Tuning a nanobody against a bacterial tetraphosphatase

The target is the asymmetrical bis(5'-nucleosyl)-tetraphosphatase of a Planctomycetota bacterium: MSASLQFTPPPLPSLSESKISAAGLLLRRWHGGTDGHWRWLLVQNRKRGEWGFPKGHQDPGESLRETALRECAEETGIALLSIHEPPFELVYALPSGKAKQVAYFPARTSQERVVLSREHQAFAWLPRRDVRKRLIHDTLQKLFLAHVRSLE

The starting binder is a nanobody: QVQLQESGGGLVQAGDSLRLSCTTSGSPLSDYAMGWFRQAPGEEREFGASIGRDGGTEYADSVKGRFTISRDNAKNTVYLQMNSLKAEDTAVYYCAAVRQGRRGSYKPTLYWGQGTQVTVSS

In silico complex, binder last:
């Protein structure tokens, strides 16, 4: 039986009707040839030292897929990649009271070299179990696990 | 800064083969990861294939097994060999480059060519 992949969105705050849309990539690369394994790209923001996937805010006139590609290219230098549907979504409240919605698209690349933007201080290509350990926010951990289960 | 020029597009019949070329100038090809994207009328530009500096390749599922990307750094040229073409392959094909130098640059840029039309008739 393929396990049902469940992604439970976090409870929606009811504090604001304003929405900020963002998109990012669950970007993976195959490492190690025939007997290899998938690794995912995480980046560490400079401001808070937190690890996460490449992501950013949607520009006017962009689709969320276009946002995810552009932000990944700007933040990491990786742009030669395929983006897959459907995305995994999170919604949560910002300190301002506005809701933020982030769509995370599965993606694959053969590019290995990362060139970080100023906003980030480190990157890592991590196998599945290490990704889970590196992510400190429960909702993002659950989203990643749903993504991994969708690949089985 | 690198400039990209595609060539080799044209009108072909379903089942035919076609080879696209992308020549770089202004910077050596060896500094770049290279790829091919395509855009059909009314659709978003989509990934087709890529090749890293190390020769590693990636293909979209829709073209895997039919298309082959390769690079010849001495000629500053990247190729896309397209076999078993289908009507669904009709699109403008764009060469793309991302600089991958020995040290990371501050803000890498995605460079595009002007595109070459491929039309596959039944």
């Amino acid at each position: 039986m393929s396990a049902s992949l469940q992604f439970t969105p976090p409870p929606l705050p009811s504090l604001s009707e304003s929405k900020i849309s963002a998109a990012g990539l669950l970007l993976r690369r195959w490492h190690g040839g025939t007997d290899g394994h998938w690794r995912w790209l995480l980046v560490q923001n400079r401001k808070r030292g937190e690890w996460g996937f490449p992501k950013g805010h949607q520009d006017p006139g962009e689709s969320l897929r276009e946002t995810a590609l552009r932000e990944c290219a700007e933040e990491t230098g990786i742009a030669l990649l395929s983006i897959h549907e459907p995305p995994f979504e999170l919604v949560y409240a910002l300190p301002s009271g506005k809701a933020k919605q982030v769509a995370y698209f599965p993606a694959r690349t053969s590019q290995e070299r990362v060139v970080l933007s100023r906003e980030h201080q480190a990157f890592a290509w991590l196998p599945r179990r290490d990704v889970r350990k590196r992510l400190i926010h429960d909702t993002l951990q659950k989203l990643f696990l749903a993504h991994v289960r969708s690949l089985e | 800064q690198v400039q990209l020029q595609e060539s080799g597009g044209g009108l072909v019949q379903a089942g035919d083969s076609l080879r696209l070329s992308c020549t770089t100038s202004g910077s050596p090809l060896s500094d770049y990861a290279m790829g091919w994207f395509r855009q059909a009328p009314g659709e978003e530009r989509e990934f087709g294939a890529s090749i890293g500096r190390d020769g590693g390749t990636e293909y979209a599922d829709s073209v895997k097994g039919r298309f082959t990307i390769s690079r010849d750094n001495a000629k500053n040229t990247v190729y896309l060999q397209m076999n078993s073409l289908k009507a669904e392959d009709t699109a403008v094909y764009y060469c793309a480059a991302v600089r991958q130098g020995r040290r990371g640059s501050y803000k890498p840029t995605l460079y595009w060519g002007q595109g070459t039309q491929v039309t596959v008739s039944s």

The site spans strands bearing target Arg29 and Arg108, helices bearing Arg65 and Ala73, and loops around Leu80 and from Ser110 to His120. Numbering is sequential along each chain, with no antibody scheme. Every structure and outcome here is computed, and none is measured. Each candidate modifies the baseline, the best design so far.

Problem: If binder glutamate 58 to lysine were adopted, would it be worth keeping?

Solution: No, predicted binding declines. Glu58, in CDR2, lies against target Arg108, Thr109 and Ser110, forming a salt bridge with the arginine. The candidate has no reliable pose, but lysine presumably turns that attraction into repulsion.

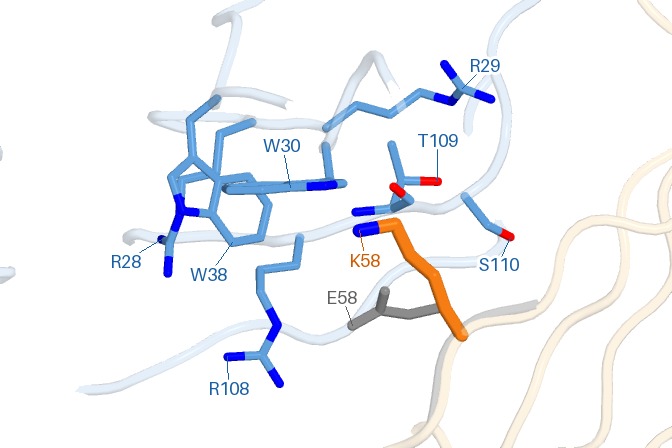
Glutamate 58 to lysine, overlaid on the earlier pose near target Arg108, Thr109 and Ser110, with the old side chain gray, the new orange and the target blue. Throughout, dashed lines are the polar contacts of just the one model drawn; some don't hold up in repeat predictions, and the text doesn't count them.

Problem: Is a binder with aspartate 54 to asparagine and proline 108 to leucine predicted to be better?

Solution: No, it is predicted worse. Asp54, in CDR2, pairs with target Arg29, while Pro108, in CDR3, rests on target Gly77 and Val115. The new pose is uncertain, and either the lost charge or the lost proline rigidity could be responsible.

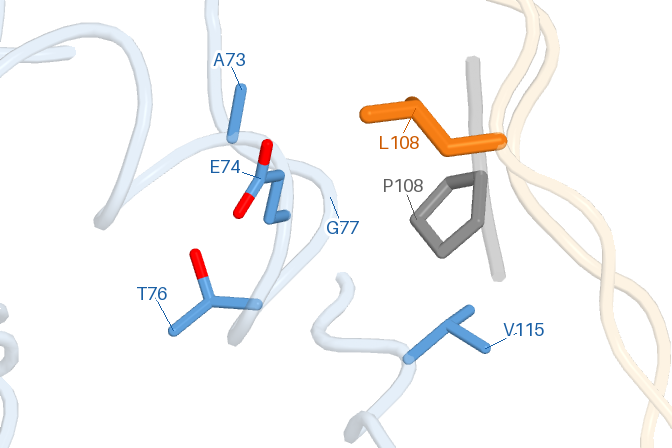
Proline 108 to leucine near target Ala73, Gly77 and Val115.

Problem: Up, down or flat: predicted binding after binder glycine 56 to arginine and arginine 102 to isoleucine?

Solution: Up. In CDR2, Gly56 only grazes target Ser110, whereas Arg56 leans on target Trp30. In CDR3, position 102 gives up a backbone hydrogen bond to target Arg113, and binder Ala33 also loses touch with target Gln111. The new packing may outweigh these losses, though neither substitution can be credited alone. Both join the baseline.

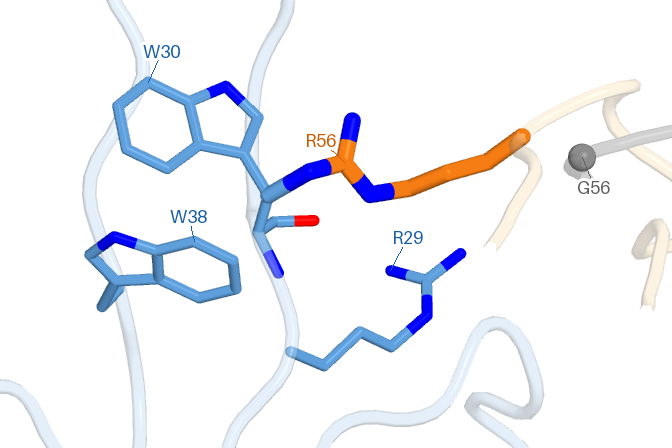
Glycine 56 to arginine near target Arg29, Trp30 and Trp38.

Problem: Would you expect arginine 53 to tryptophan to help this binder engage the target?

Solution: Yes, it is predicted to help greatly. Arg53, in CDR2, has no lasting contact, but Trp53 settles against target Gln111 and Arg113. Its broad ring probably suits their long side chains better than another positive charge does. Binder Gln100 also gains a hydrogen bond to Arg113, and binder Arg56 and Pro108 pick up target Arg29 and Ala73, respectively. Trp53 is carried forward.

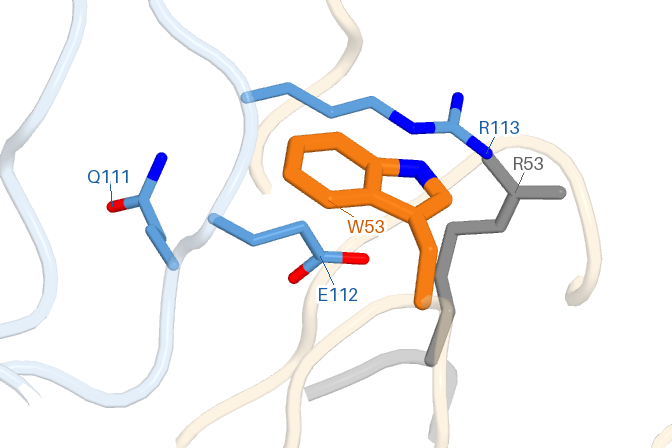
Arginine 53 to tryptophan beside target Gln111, Glu112 and Arg113.

Problem: Good or bad for predicted binding: binder glycine 104 to arginine with tyrosine 106 to phenylalanine?

Solution: Very bad. In CDR3, Gly104 shares a backbone hydrogen bond with target Leu116, and Tyr106 lies against target Arg118. No dependable pose emerges. Arginine may crowd the loop, though the missing tyrosine hydroxyl could matter too.

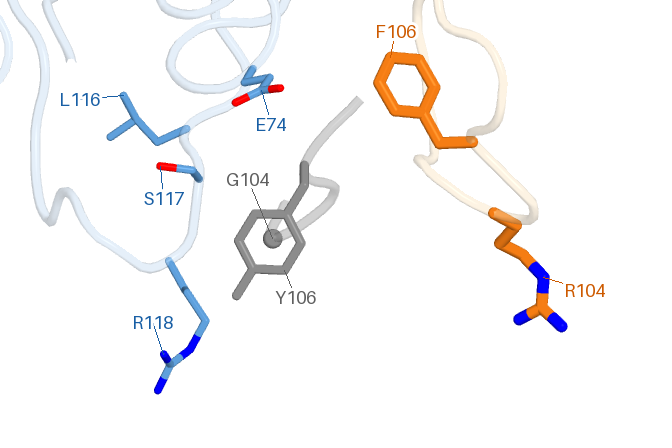
Glycine 104 to arginine and tyrosine 106 to phenylalanine, overlaid on the earlier pose near target Glu74, Leu116 and Arg118.

Problem: Would binder aspartate 54 to histidine be worth keeping?

Solution: No, predicted binding falls sharply. Asp54 bridges to target Arg29, despite sitting near the similarly charged target Glu112. The candidate cannot be placed confidently, but a bulkier, mostly neutral ring is unlikely to replace that salt bridge.

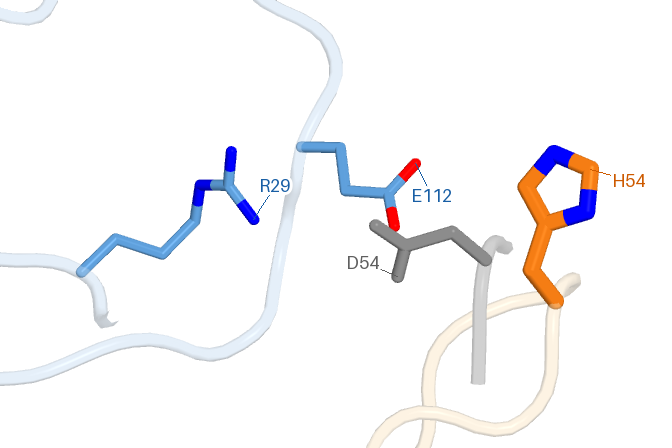
Aspartate 54 to histidine near target Arg29 and Glu112.

Problem: Is the arginine 56 to serine candidate predicted to be the better binder?

Solution: Yes, it is predicted better. Binder Arg56 touches target Arg29 and Gly32 and hydrogen bonds to the Gly32 backbone, but it puts two positive charges together. Ser56 instead hydrogen bonds to Arg29 and the target Ser110 backbone, while binder Trp53 gains a backbone bond to target Glu112. Keeping polar contacts without the repulsion likely explains the gain. Ser56 enters the baseline.

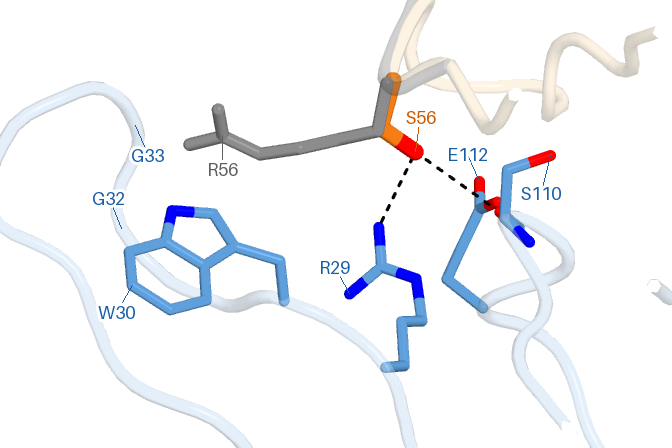
Arginine 56 to serine among target Arg29, Gly32, Ser110 and Glu112.

Problem: Up, down or flat: predicted binding after binder tyrosine 59 to asparagine?

Solution: Flat. Both residues at this CDR2 position hydrogen bond to target Arg108 through their backbone, so the side chain seems to matter little. The baseline keeps tyrosine.

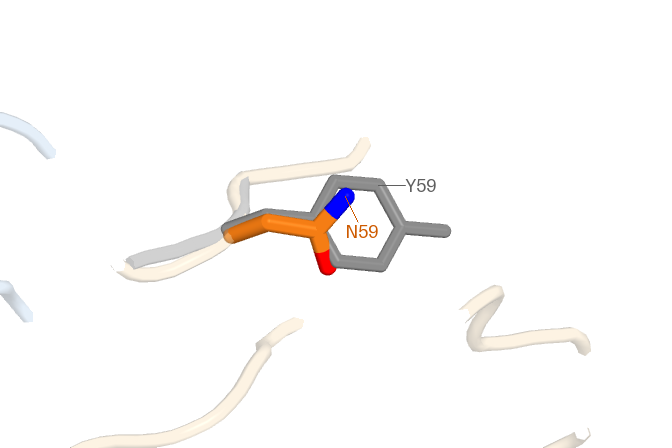
Tyrosine 59 to asparagine, with no target residue close enough to draw.

Problem: Would you expect aspartate 54 to glutamine to help the binder engage?

Solution: No, it is predicted to hinder engagement badly. Besides its salt bridge to target Arg29, Asp54 now nestles against target Glu112 and makes a backbone hydrogen bond there. Glutamine yields no trustworthy pose, plausibly because it lacks the negative charge.

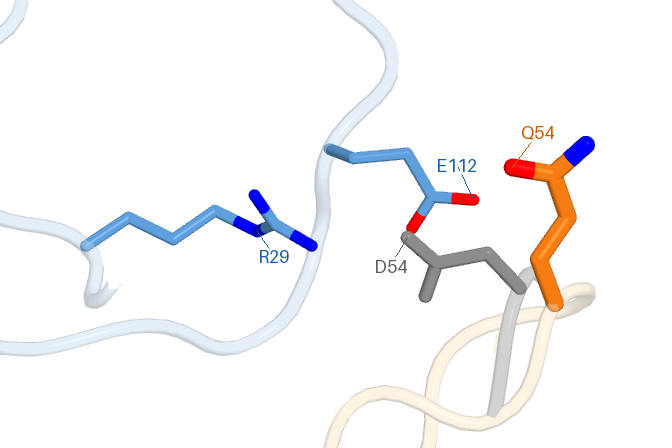
Aspartate 54 to glutamine, overlaid on the earlier pose near target Arg29 and Glu112.

Problem: Good or bad for predicted binding: binder glycine 104 to leucine?

Solution: Very bad. Gly104 now only brushes target Leu116 and Arg118. With leucine, the binder takes a different pose, and residue 104 finds no stable partner. Such light contacts explain little; the loop may need glycine's small size or backbone freedom.

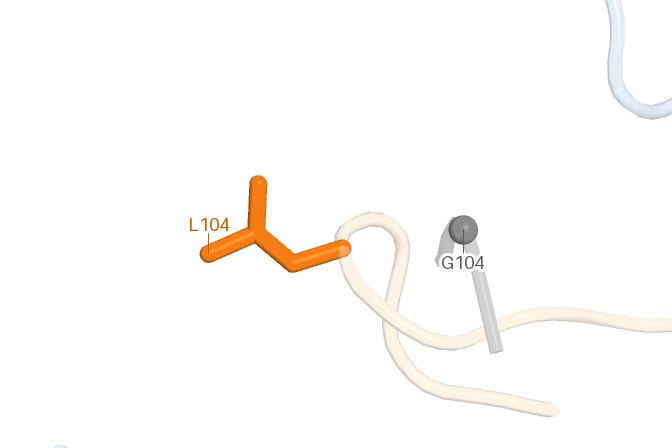
Glycine 104 to leucine, with the old binder overlaid on the new pose and no target residue close enough to draw.

Problem: Would binder glycine 35 to tyrosine and isoleucine 51 to leucine be worth adopting?

Solution: No, predicted binding drops steeply. Gly35, in CDR1, just reaches target Leu80, and Ile51, in CDR2, just reaches target Ser110. The candidate's placement is uncertain. Tyrosine might crowd the surface that receives Leu80, but the two effects cannot be separated.

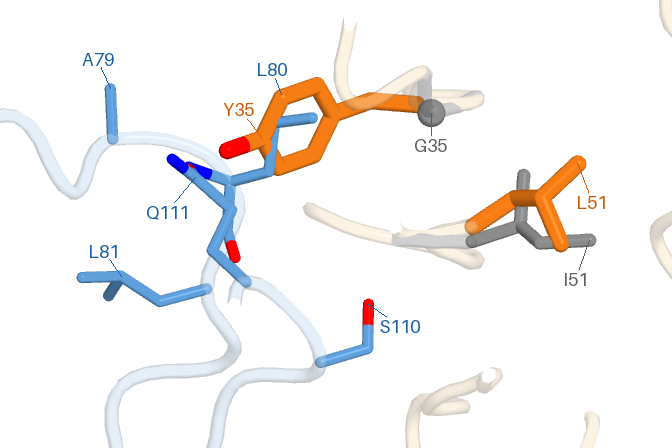
Glycine 35 to tyrosine and isoleucine 51 to leucine, overlaid on the earlier pose near target Leu80 and Ser110.

Problem: Is a binder with glycine 104 to asparagine and leucine 110 to isoleucine predicted to be better?

Solution: No, it is predicted far worse. In the baseline CDR3, Gly104 skims target Leu116 and Arg118, and Leu110 rests on target Ala79. There is no convincing new pose. The result fits a need for glycine at 104, although isoleucine's different branching may contribute.

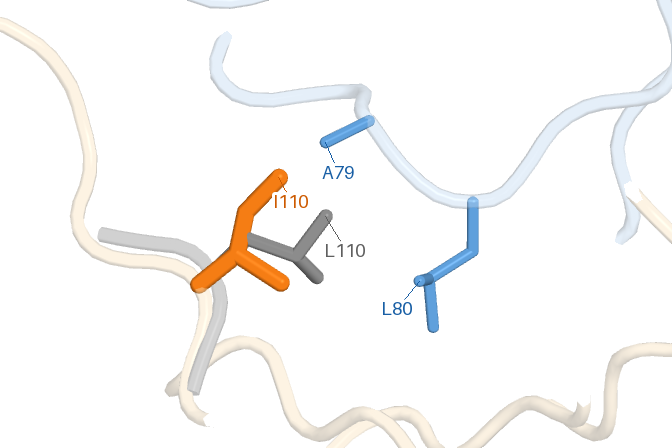
Leucine 110 to isoleucine near target Ala79 and Leu80.

Problem: Up, down or flat: predicted binding after binder aspartate 54 to asparagine alone?

Solution: Far down. Asn54 loses the salt bridge and backbone bond, making only faint contact with target Arg29 and Glu112. Binder Trp53 and Gln100 lose hydrogen bonds to target Glu112 and Arg113, respectively, and binder Arg103 slips off target Leu116. Binder Lys64 also approaches the similarly charged target Arg108. Asparagine is nearly aspartate's shape, so charge is probably what counts, as histidine and glutamine also suggest.

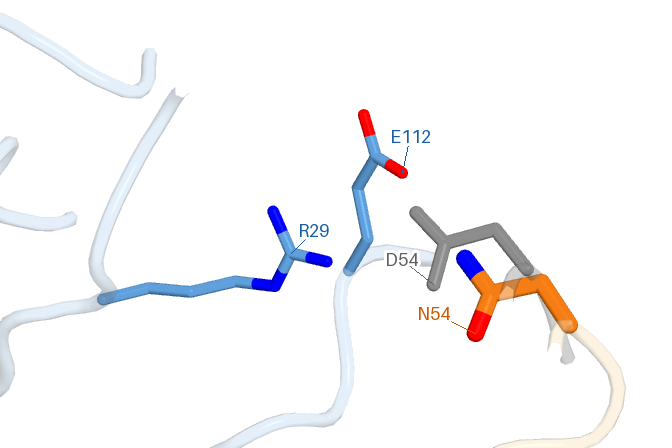
Aspartate 54 to asparagine near target Arg29 and Glu112.

Problem: Would you expect glutamine 100 to glutamate and proline 108 to isoleucine to help the binder?

Solution: No, predicted engagement is much weaker. In CDR3, Glu100 still touches target Arg113, but loses glutamine's hydrogen bond to it and contact with target Val115. No salt bridge appears. Ile108 retains proline's contacts with target Ala73 and Gly77, while binder Trp53 pulls away from target Gln111 and Glu112. Either substitution could be disturbing the fit.

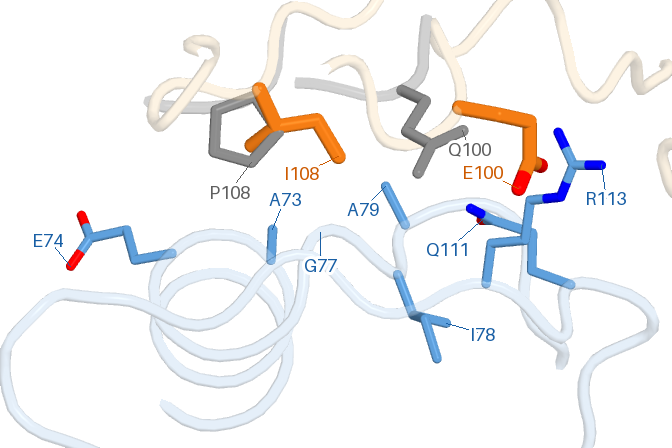
Glutamine 100 to glutamate and proline 108 to isoleucine near target Ala73, Gly77 and Arg113.

Problem: Good or bad for predicted binding: binder serine 56 to glycine with glycine 101 to alanine?

Solution: Bad. Gly56 forfeits serine's hydrogen bonds to target Arg29 and Ser110. In CDR3, Ala101 meets target Val115 more fully than glycine does, but binder Arg103 loses its contacts with target Leu116 and His120. The lost bonds likely outweigh the added packing, though the blame cannot be divided.

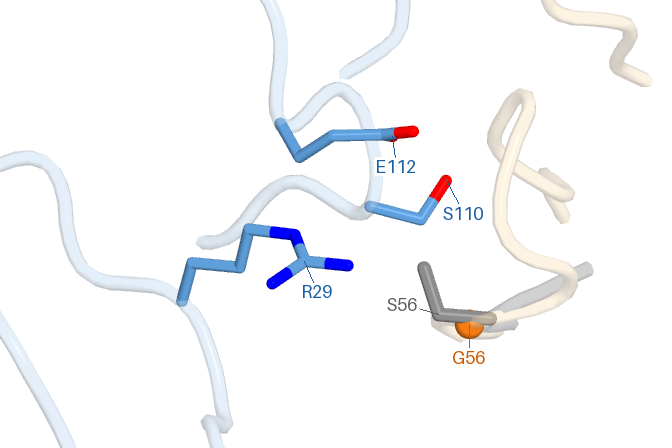
Serine 56 to glycine near target Arg29, Ser110 and Glu112.

The best design carries Trp53, Ser56 and Ile102, has a confidently modelled interface and is predicted to bind far better than the start: QVQLQESGGGLVQAGDSLRLSCTTSGSPLSDYAMGWFRQAPGEEREFGASIGWDGSTEYADSVKGRFTISRDNAKNTVYLQMNSLKAEDTAVYYCAAVRQGIRGSYKPTLYWGQGTQVTVSS

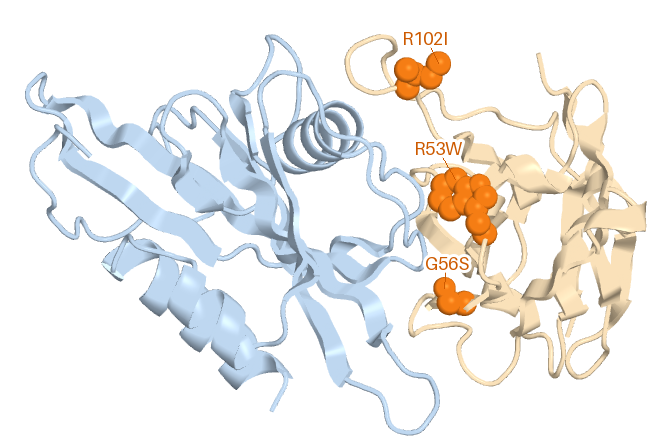
The final complex, with the target pale blue, the binder pale orange and side chains that differ from the start as orange spheres.

The predictions favor a CDR2 that complements the target's arginines: aspartate at 54 for Arg29, glutamate at 58 for Arg108, a broad aromatic at 53 against Gln111 through Arg113, and a small hydrogen-bonding residue at 56. Position 59 appears to contribute mainly backbone.

The modelled interface also has binder Phe37, Phe47 and Val98 on target Leu80, and binder Glu44 and Asp61 paired with target Arg65 and Arg108, all untested. In CDR3, the predictions favor glycine at 104. Binder Gln100, Pro108 and Leu110 are sensible to retain, though they change only in pairs of substitutions, as does Ile102, whose own value is unknown. The moves to avoid are neutralizing 54, placing positive charge at 58, choosing arginine over serine at 56, and adding bulk at 104.